The starting design is a nanobody (VHH) set against a DDE family transposase from Streptomycetaceae, possibly just one domain of it.

Target: MFAVELSFTVDRVGVPPSTETVEASVLRNGCGGRTRLEHLRVRRIAQAMFVVAFLAARTAGDASDFARRIGWQVSAELRHLQYIGQRVWTGDDF

Starting nanobody: QVQLVESGGGLVQAGGSLRLSCAASGSISRIIEMGWYRQAPGKQRELVAAIFFFGLIDYADSVKGRFTLSRDNAKNTVYLQMNSLKPEDTAVYYCNVDAGGDYWGQGTQVTVSS

This is the structural model for those sequences.
Amino acid sequence: MFAVELSFTVDRVGVPPSTETVEASVLRNGCGGRTRLEHLRVRRIAQAMFVVAFLAARTAGDASDFARRIGWQVSAELRHLQYIGQRVWTGDDF
Amino acid sequence: QVQLVESGGGLVQAGGSLRLSCAASGSISRIIEMGWYRQAPGKQRELVAAIFFFGLIDYADSVKGRFTLSRDNAKNTVYLQMNSLKPEDTAVYYCNVDAGGDYWGQGTQVTVSS
Repeated sequence: MFAVELSFTVDRVGVPPSTETVEASVLRNGCGGRTRLEHLRVRRIAQAMFVVAFLAARTAGDASDFARRIGWQVSAELRHLQYIGQRVWTGDDF
Repeated sequence: QVQLVESGGGLVQAGGSLRLSCAASGSISRIIEMGWYRQAPGKQRELVAAIFFFGLIDYADSVKGRFTLSRDNAKNTVYLQMNSLKPEDTAVYYCNVDAGGDYWGQGTQVTVSS
């Protein structure tokens, strides 16, 4: 079990996606693989958007690769949202 | 099951301070965030302050600079220090913990008199 935080910047110009729209994109892109997305929350704080999620993955590397793929896919699908990185947290830190 | 114990509400004059606390216990291994929401009569429940698993804190604009959220990880407890209270802060304050689903405290009344 791993926790991940995906970070995005939100463009100052235009209409950025809602947190609900970001959540739907993450769920759509996180479905159907060996790494399973179990629970998530999306928050916008100032000009940043954060997705915090729990992943069922075999290794921290698999969790990181999954999170990175999702981050890029969400940024590709949604206007005014730029993926900038992720943090991964292991179950040992709970 | 997550159990929440809230304390610290009450009646205070405008300009005063209160400190709320919320201690979480039980099945707490997957806490994604902890924080406080409030609801005034006739209004929707709104975020006051929340702390994410990684330590990032989100404050409502209306409380920034006046309220401070802090966390004691050893006790799984969050504290809301409320300074410079205004009558507009009057509400029932609810502790919220997201641990694979939302858990809510019973609510504590905060009343700020002018």

All structures and effects here come from comparing computer predictions, with nothing measured. Numbering runs sequentially along each chain rather than following an antibody scheme.

The nanobody lies across the target's strands. Its I32 in CDR1 and F52, F53, F54 and L56 in CDR2 cover a largely hydrophobic surface that includes target A3, I45, F50, V52, F54 and W89. Alongside, binder E33, D98 and D102 form salt bridges with target R41, E33 also reaches target R43, and binder R30 pairs with target E38. Each step mutates the parent sequence, meaning the best design so far.

## Step 1: R30->G + D102->E

R30 in CDR1 packs against target M1 and F54 and pairs with E38, while D102 in CDR3 pairs with target R41. The predicted effect on target binding is an impairment, and the model finds no reliable pose. Glycine gives up both charge and packing whereas glutamate stays acidic, so R30->G is the likelier cause, though the two are not separated.

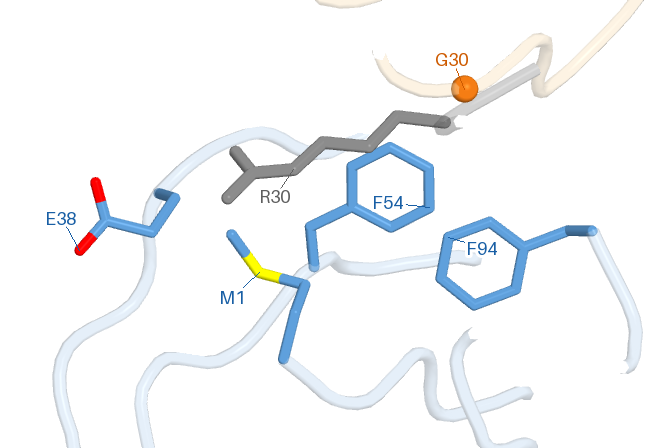
R30->G beside target M1, E38, F54 and F94, with the old side chain gray, the new one orange and target residues blue. Here and below, any dashes link polar atoms that lie close in one sampled model; the text follows the consensus of the predictions, so the two can differ.

## Step 2: D98->S + G101->L

In CDR3, D98 hydrogen-bonds to target H39 and forms a salt bridge with R41, while G101 only grazes H39. This variant is predicted to bind less avidly than the parent sequence. Its placement is uncertain, and either the lost charge or a bulky leucine replacing a flexible glycine could be responsible.

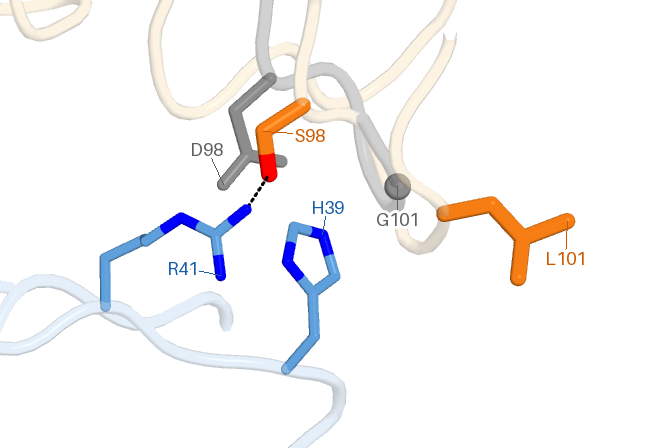
D98->S + G101->L near target H39 and R41.

## Step 3: D98->V

Here D98 changes alone, again starting from its polar contacts with target H39 and R41. Relative to the parent sequence, the mutation is predicted to weaken the association. No dependable pose emerges, but valine cannot hydrogen-bond through its side chain, which probably suits these polar neighbors poorly.

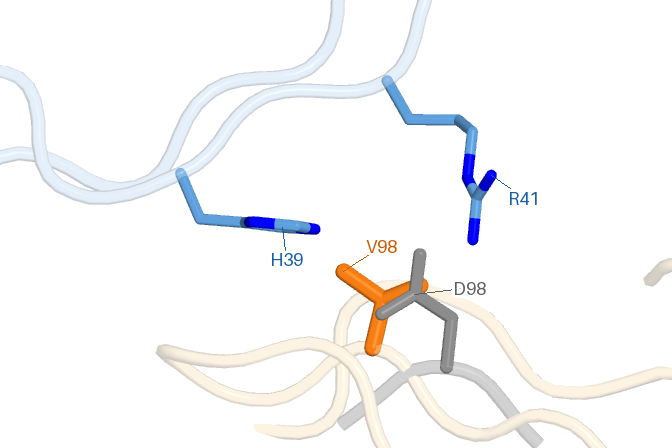
D98->V near target H39 and R41.

## Step 4: F54->Y + D102->E

Binder F54 in CDR2 rests on target V4, E5 and W89, and D102 pairs with target R41. The result is a probable large improvement, and both mutations join the parent sequence.

Y54 packs against target E5, V52 and W89 and adds a hydrogen bond to E5, while E102 keeps the R41 salt bridge. Elsewhere, binder E33 and L47 gain packing on target R43, R30 loses its bridge to target E38, and D98 stops packing on R41. A hydroxyl that satisfies a neighboring carboxylate while the ring stays packed is a plausible explanation, although the longer acid may contribute too.

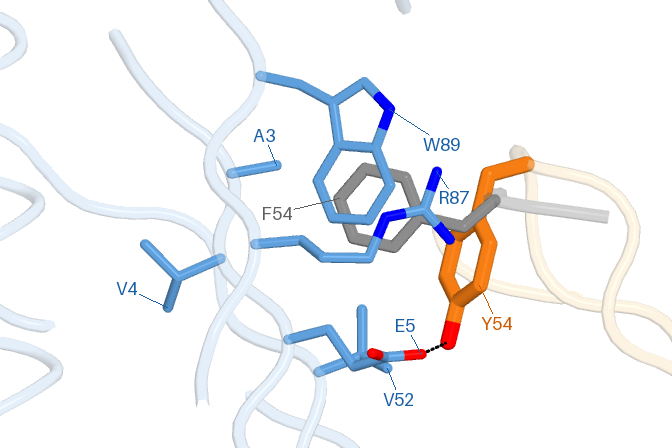
F54->Y among target A3, V4, E5, V52, R87 and W89.

## Step 5: D58->N

D58 in CDR2 now packs against target R43 and I45 and forms a salt bridge with R43. The variant is expected to bind far less avidly than the parent sequence and has no convincing pose. Asparagine keeps the shape but removes the charge, suggesting that the bridge matters in this particular background.

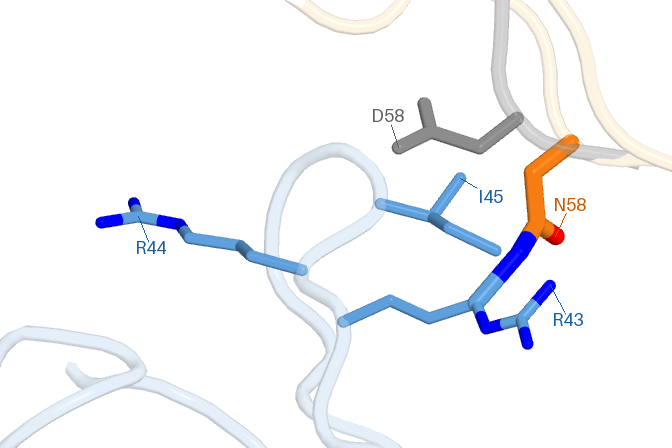
D58->N beside target R43, R44 and I45.

## Step 6: I32->F + Y54->A + D58->I + G100->S

Binder I32 nestles against target H39, L40, R41, V52 and F54. Y54 holds target E5 and W89, D58 pairs with target R43, and G100 brushes target H39. Together the mutations are expected to weaken the association sharply, with no trustworthy pose. Crowding at 32, a missing ring at 54 and a lost charge at 58 are all possible causes.

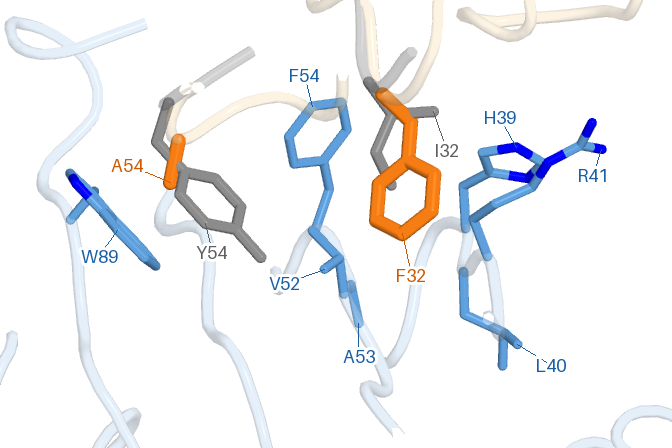
I32->F + Y54->A overlaid on the parent's pose, with target H39, L40, R41, V52, A53, F54 and W89.

## Step 7: F53->L + Y54->N + I57->F + E102->W

Binder F53 sits among target A3, V52, F54, W89 and F94, and Y54 hydrogen-bonds to target E5. I57 hardly reaches target I45, and E102 pairs with target R41. This set is a probable severe impairment, and the model cannot place it with confidence. Both aromatic rings and an acid go at once, so no single mutation can be blamed.

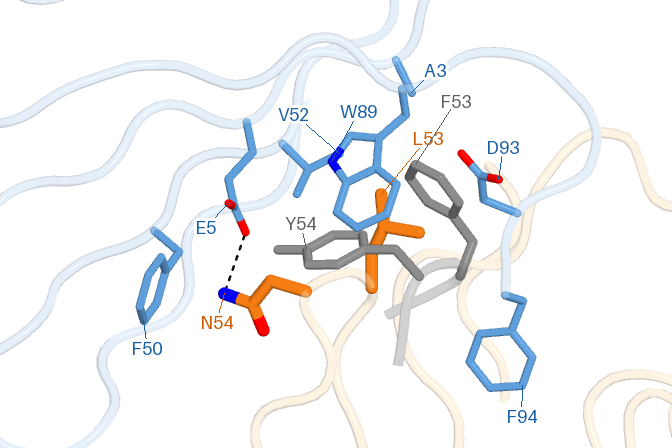
F53->L + Y54->N near target A3, E5, F50, V52, W89 and F94.

## Step 8: S29->R

S29 in CDR1 makes no consistent contact with the target. The variant is predicted to bind about as well as the parent sequence, which stays unchanged. The arginine finds no steady partner either, presumably explaining the lack of effect.

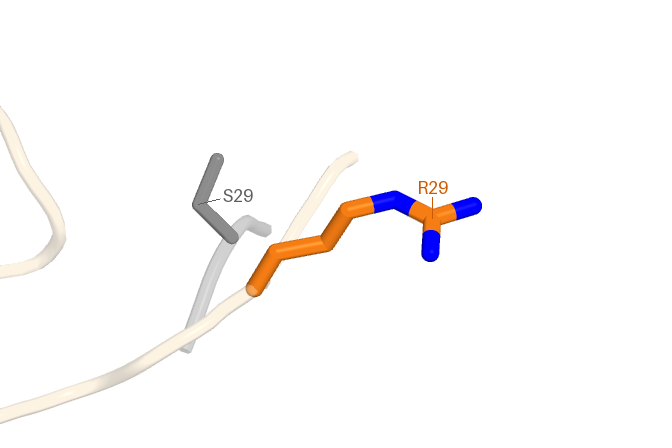
S29->R, with no target residue close enough to be drawn.

## Step 9: Y54->N

Binder Y54 hydrogen-bonds to target E5 and lies against V52 and W89. Relative to the parent sequence, this mutation is predicted to weaken the association greatly, leaving no reliable pose. Asparagine can donate a hydrogen bond, but probably lacks the reach and flat packing surface that tyrosine and phenylalanine share.

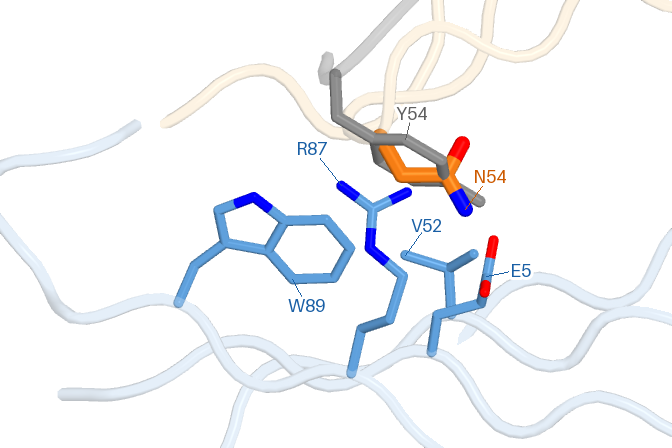
Y54->N overlaid on the parent's pose, with target E5, V52, R87 and W89.

## Step 10: I31->V + D58->N + D98->S + G100->P

Binder I31 and G100 make only glancing contact with target F54 and H39, respectively. D58 pairs with target R43, and D98 engages target H39 and R41. The combination is a probable improvement and becomes the parent sequence.

V31 remains marginal, N58 keeps only the packing on target I45, and binder E33 stops packing on R43. S98 hydrogen-bonds to target H39 and R41, and P100 packs against H39. Proline may stiffen CDR3 in a useful shape while serine preserves the polar contacts, but neither is tested alone. The contacts do not explain why D58->N, so costly in step 5, is tolerated here.

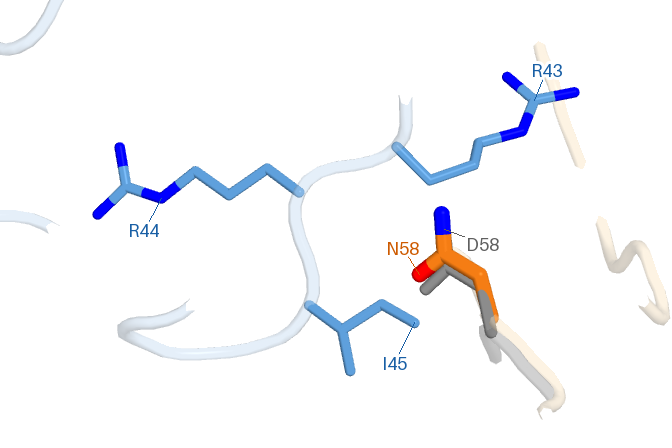
D58->N beside target R43, R44 and I45.

## Step 11: F53->L

Binder F53 fills the space between target A3, V52, W89 and F94. The leucine variant is expected to bind much less avidly than the parent sequence, and its pose is unresolved. Hydrophobicity alone appears insufficient, perhaps because it takes a broad ring to span this aromatic patch.

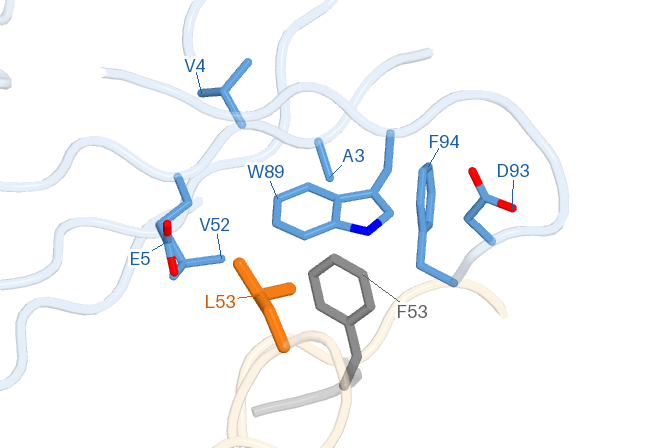
F53->L overlaid on the parent's pose, with target A3, V52, W89 and F94.

## Step 12: I32->F

Binder I32 is surrounded by target H39, L40, V52, A53 and F54. Relative to the parent sequence, the mutation is predicted to weaken the association substantially. There is no credible pose to inspect, but a phenyl ring is probably too large for such an enclosed site.

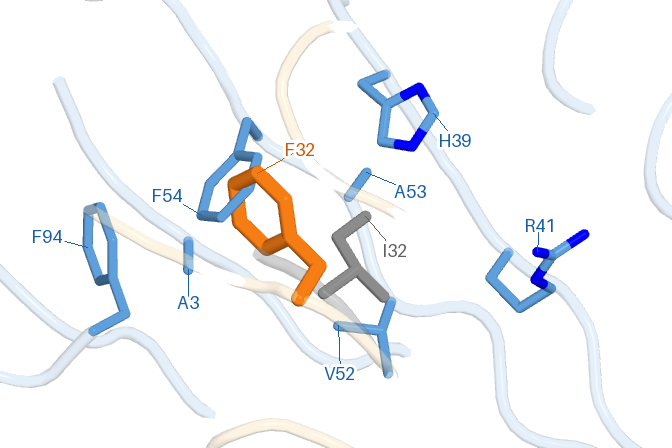
I32->F overlaid on the parent's pose, with target H39, R41, V52, A53 and F54.

## Step 13: I32->V + E33->A + S98->I + A99->V

Binder I32 occupies that same site, and E33 pairs with target R41 and R43. S98 hydrogen-bonds to target H39 and R41, and A99 bonds to H39 through the backbone. These mutations amount to a probable major impairment, without a settled pose. Stripping polar partners from the arginines may be the cause, though the smaller residue at 32 or the larger one at 99 could also matter.

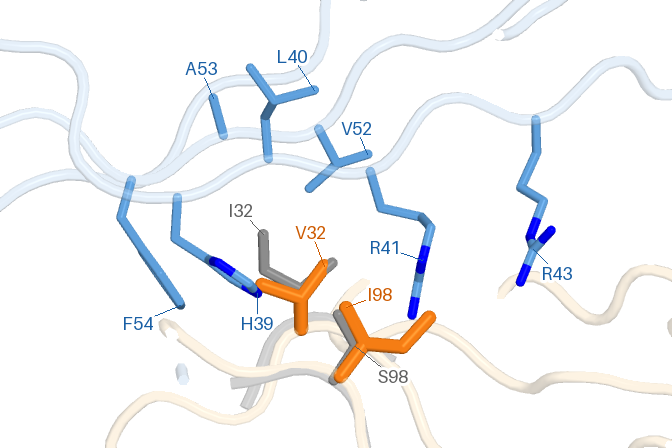
I32->V + S98->I overlaid on the parent's pose, with target H39, L40, R41, R43, V52 and F54.

## Step 14: S29->R

Binder S29 still has no steady target contact in the current parent sequence. The variant is predicted to bind more avidly than that parent, and the mutation is kept.

R29 now forms a salt bridge with target D92. Binder R30 gains packing and a backbone-to-backbone hydrogen bond with D92, and framework K75 packs against target F94. Unlike in step 8, the arginine seems to secure the target's acidic loop, possibly because the step 10 mutations shift the fit enough to bring it within reach.

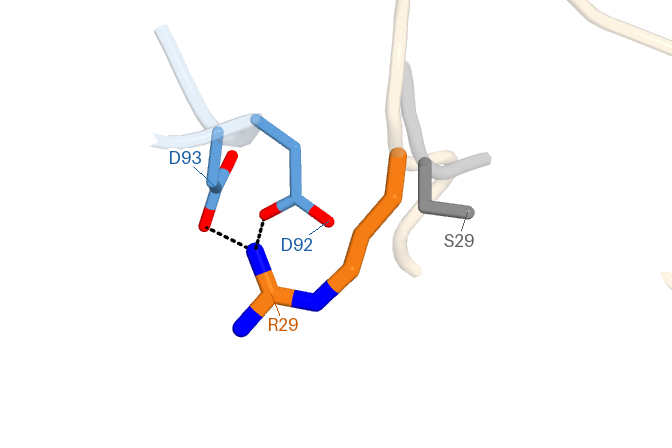
S29->R near target D92 and D93.

## Step 15: R30->Y

Binder R30 now pairs with target E38 and D92, bonds to the D92 backbone and packs against M1 and F54. Relative to the parent sequence, tyrosine is expected to weaken the association severely, and no firm pose is found. Like glycine in step 1, it lacks the positive charge, which bulk apparently cannot replace.

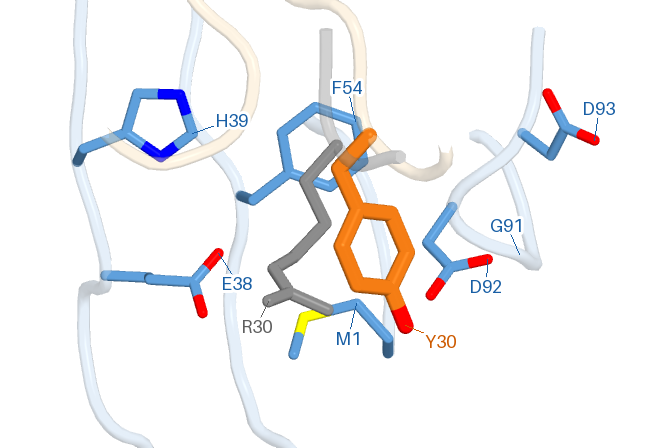
R30->Y overlaid on the parent's pose, with target M1, E38, F54, D92 and D93.

## Step 16: E33->F

E33 in CDR1 forms salt bridges with target R41 and R43. This mutation is a probable large impairment, with the pose left in doubt. Rings can stack against arginine, but that seems a poor substitute for a carboxylate shared between these positive charges.

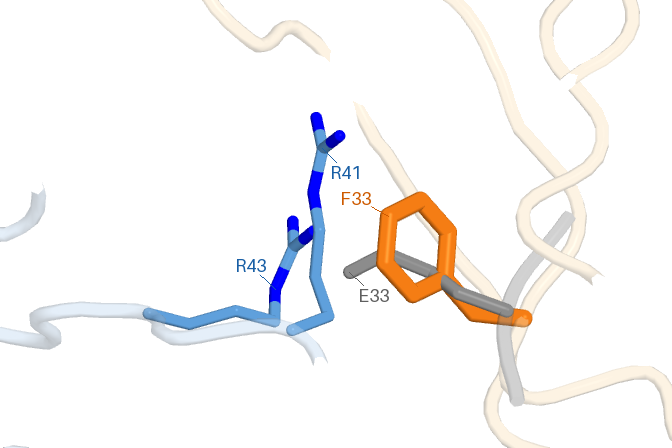
E33->F beside target R41 and R43.

## Step 17: R29->S + N58->E + S98->D + E102->D

Binder R29 pairs with target D92, N58 rests on target I45, and S98 and E102 both engage target R41. The variant is predicted to bind far less avidly than the parent sequence and yields no reliable pose. Losing the D92 bridge may contribute, but the mutations are not separated. Adding acids near the target's arginines is evidently no guarantee of a predicted gain.

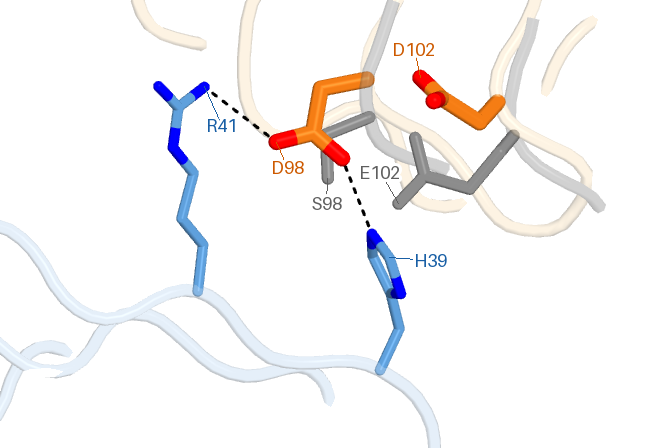
S98->D + E102->D near target H39 and R41.

## The final design and what the target wants

The best design is the one from step 14, carrying S29->R + I31->V + F54->Y + D58->N + D98->S + G100->P + D102->E. Its modelled interface is confident, and it is predicted to bind far better than the start.

Final nanobody: QVQLVESGGGLVQAGGSLRLSCAASGSIRRVIEMGWYRQAPGKQRELVAAIFFYGLINYADSVKGRFTLSRDNAKNTVYLQMNSLKPEDTAVYYCNVSAPGEYWGQGTQVTVSS

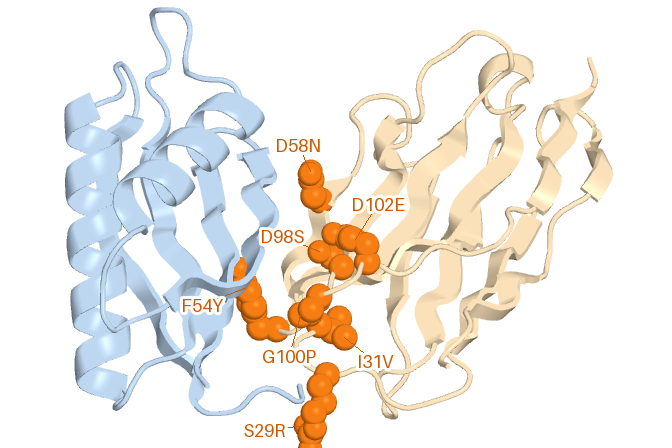
The final complex, with the target pale blue, the binder pale orange and side chains that differ from the start as orange spheres.

On the hydrophobic surface, the predictions favor isoleucine at binder 32 and aromatic rings at 53 and 54, with tyrosine at 54 able to reach target E5. Binder F52 and L56 also pack here but were never varied.

Around that core, they favor matched charges: arginines at binder 29 and 30 facing target D92 and E38, glutamate at 33 between target R41 and R43, and an acid at 102 beside R41. Binder 98 appears to need a small hydrogen-bonding side chain, and serine there is favored in a combination that includes P100.

The predictions argue against a bulky ring at 32, losing the rings at 53 or 54, removing the charges at 30 or 33, and a hydrophobic residue at 98. Positions 29 and 58 depend on the rest of the sequence, so mutations there are worth retesting whenever the parent sequence changes.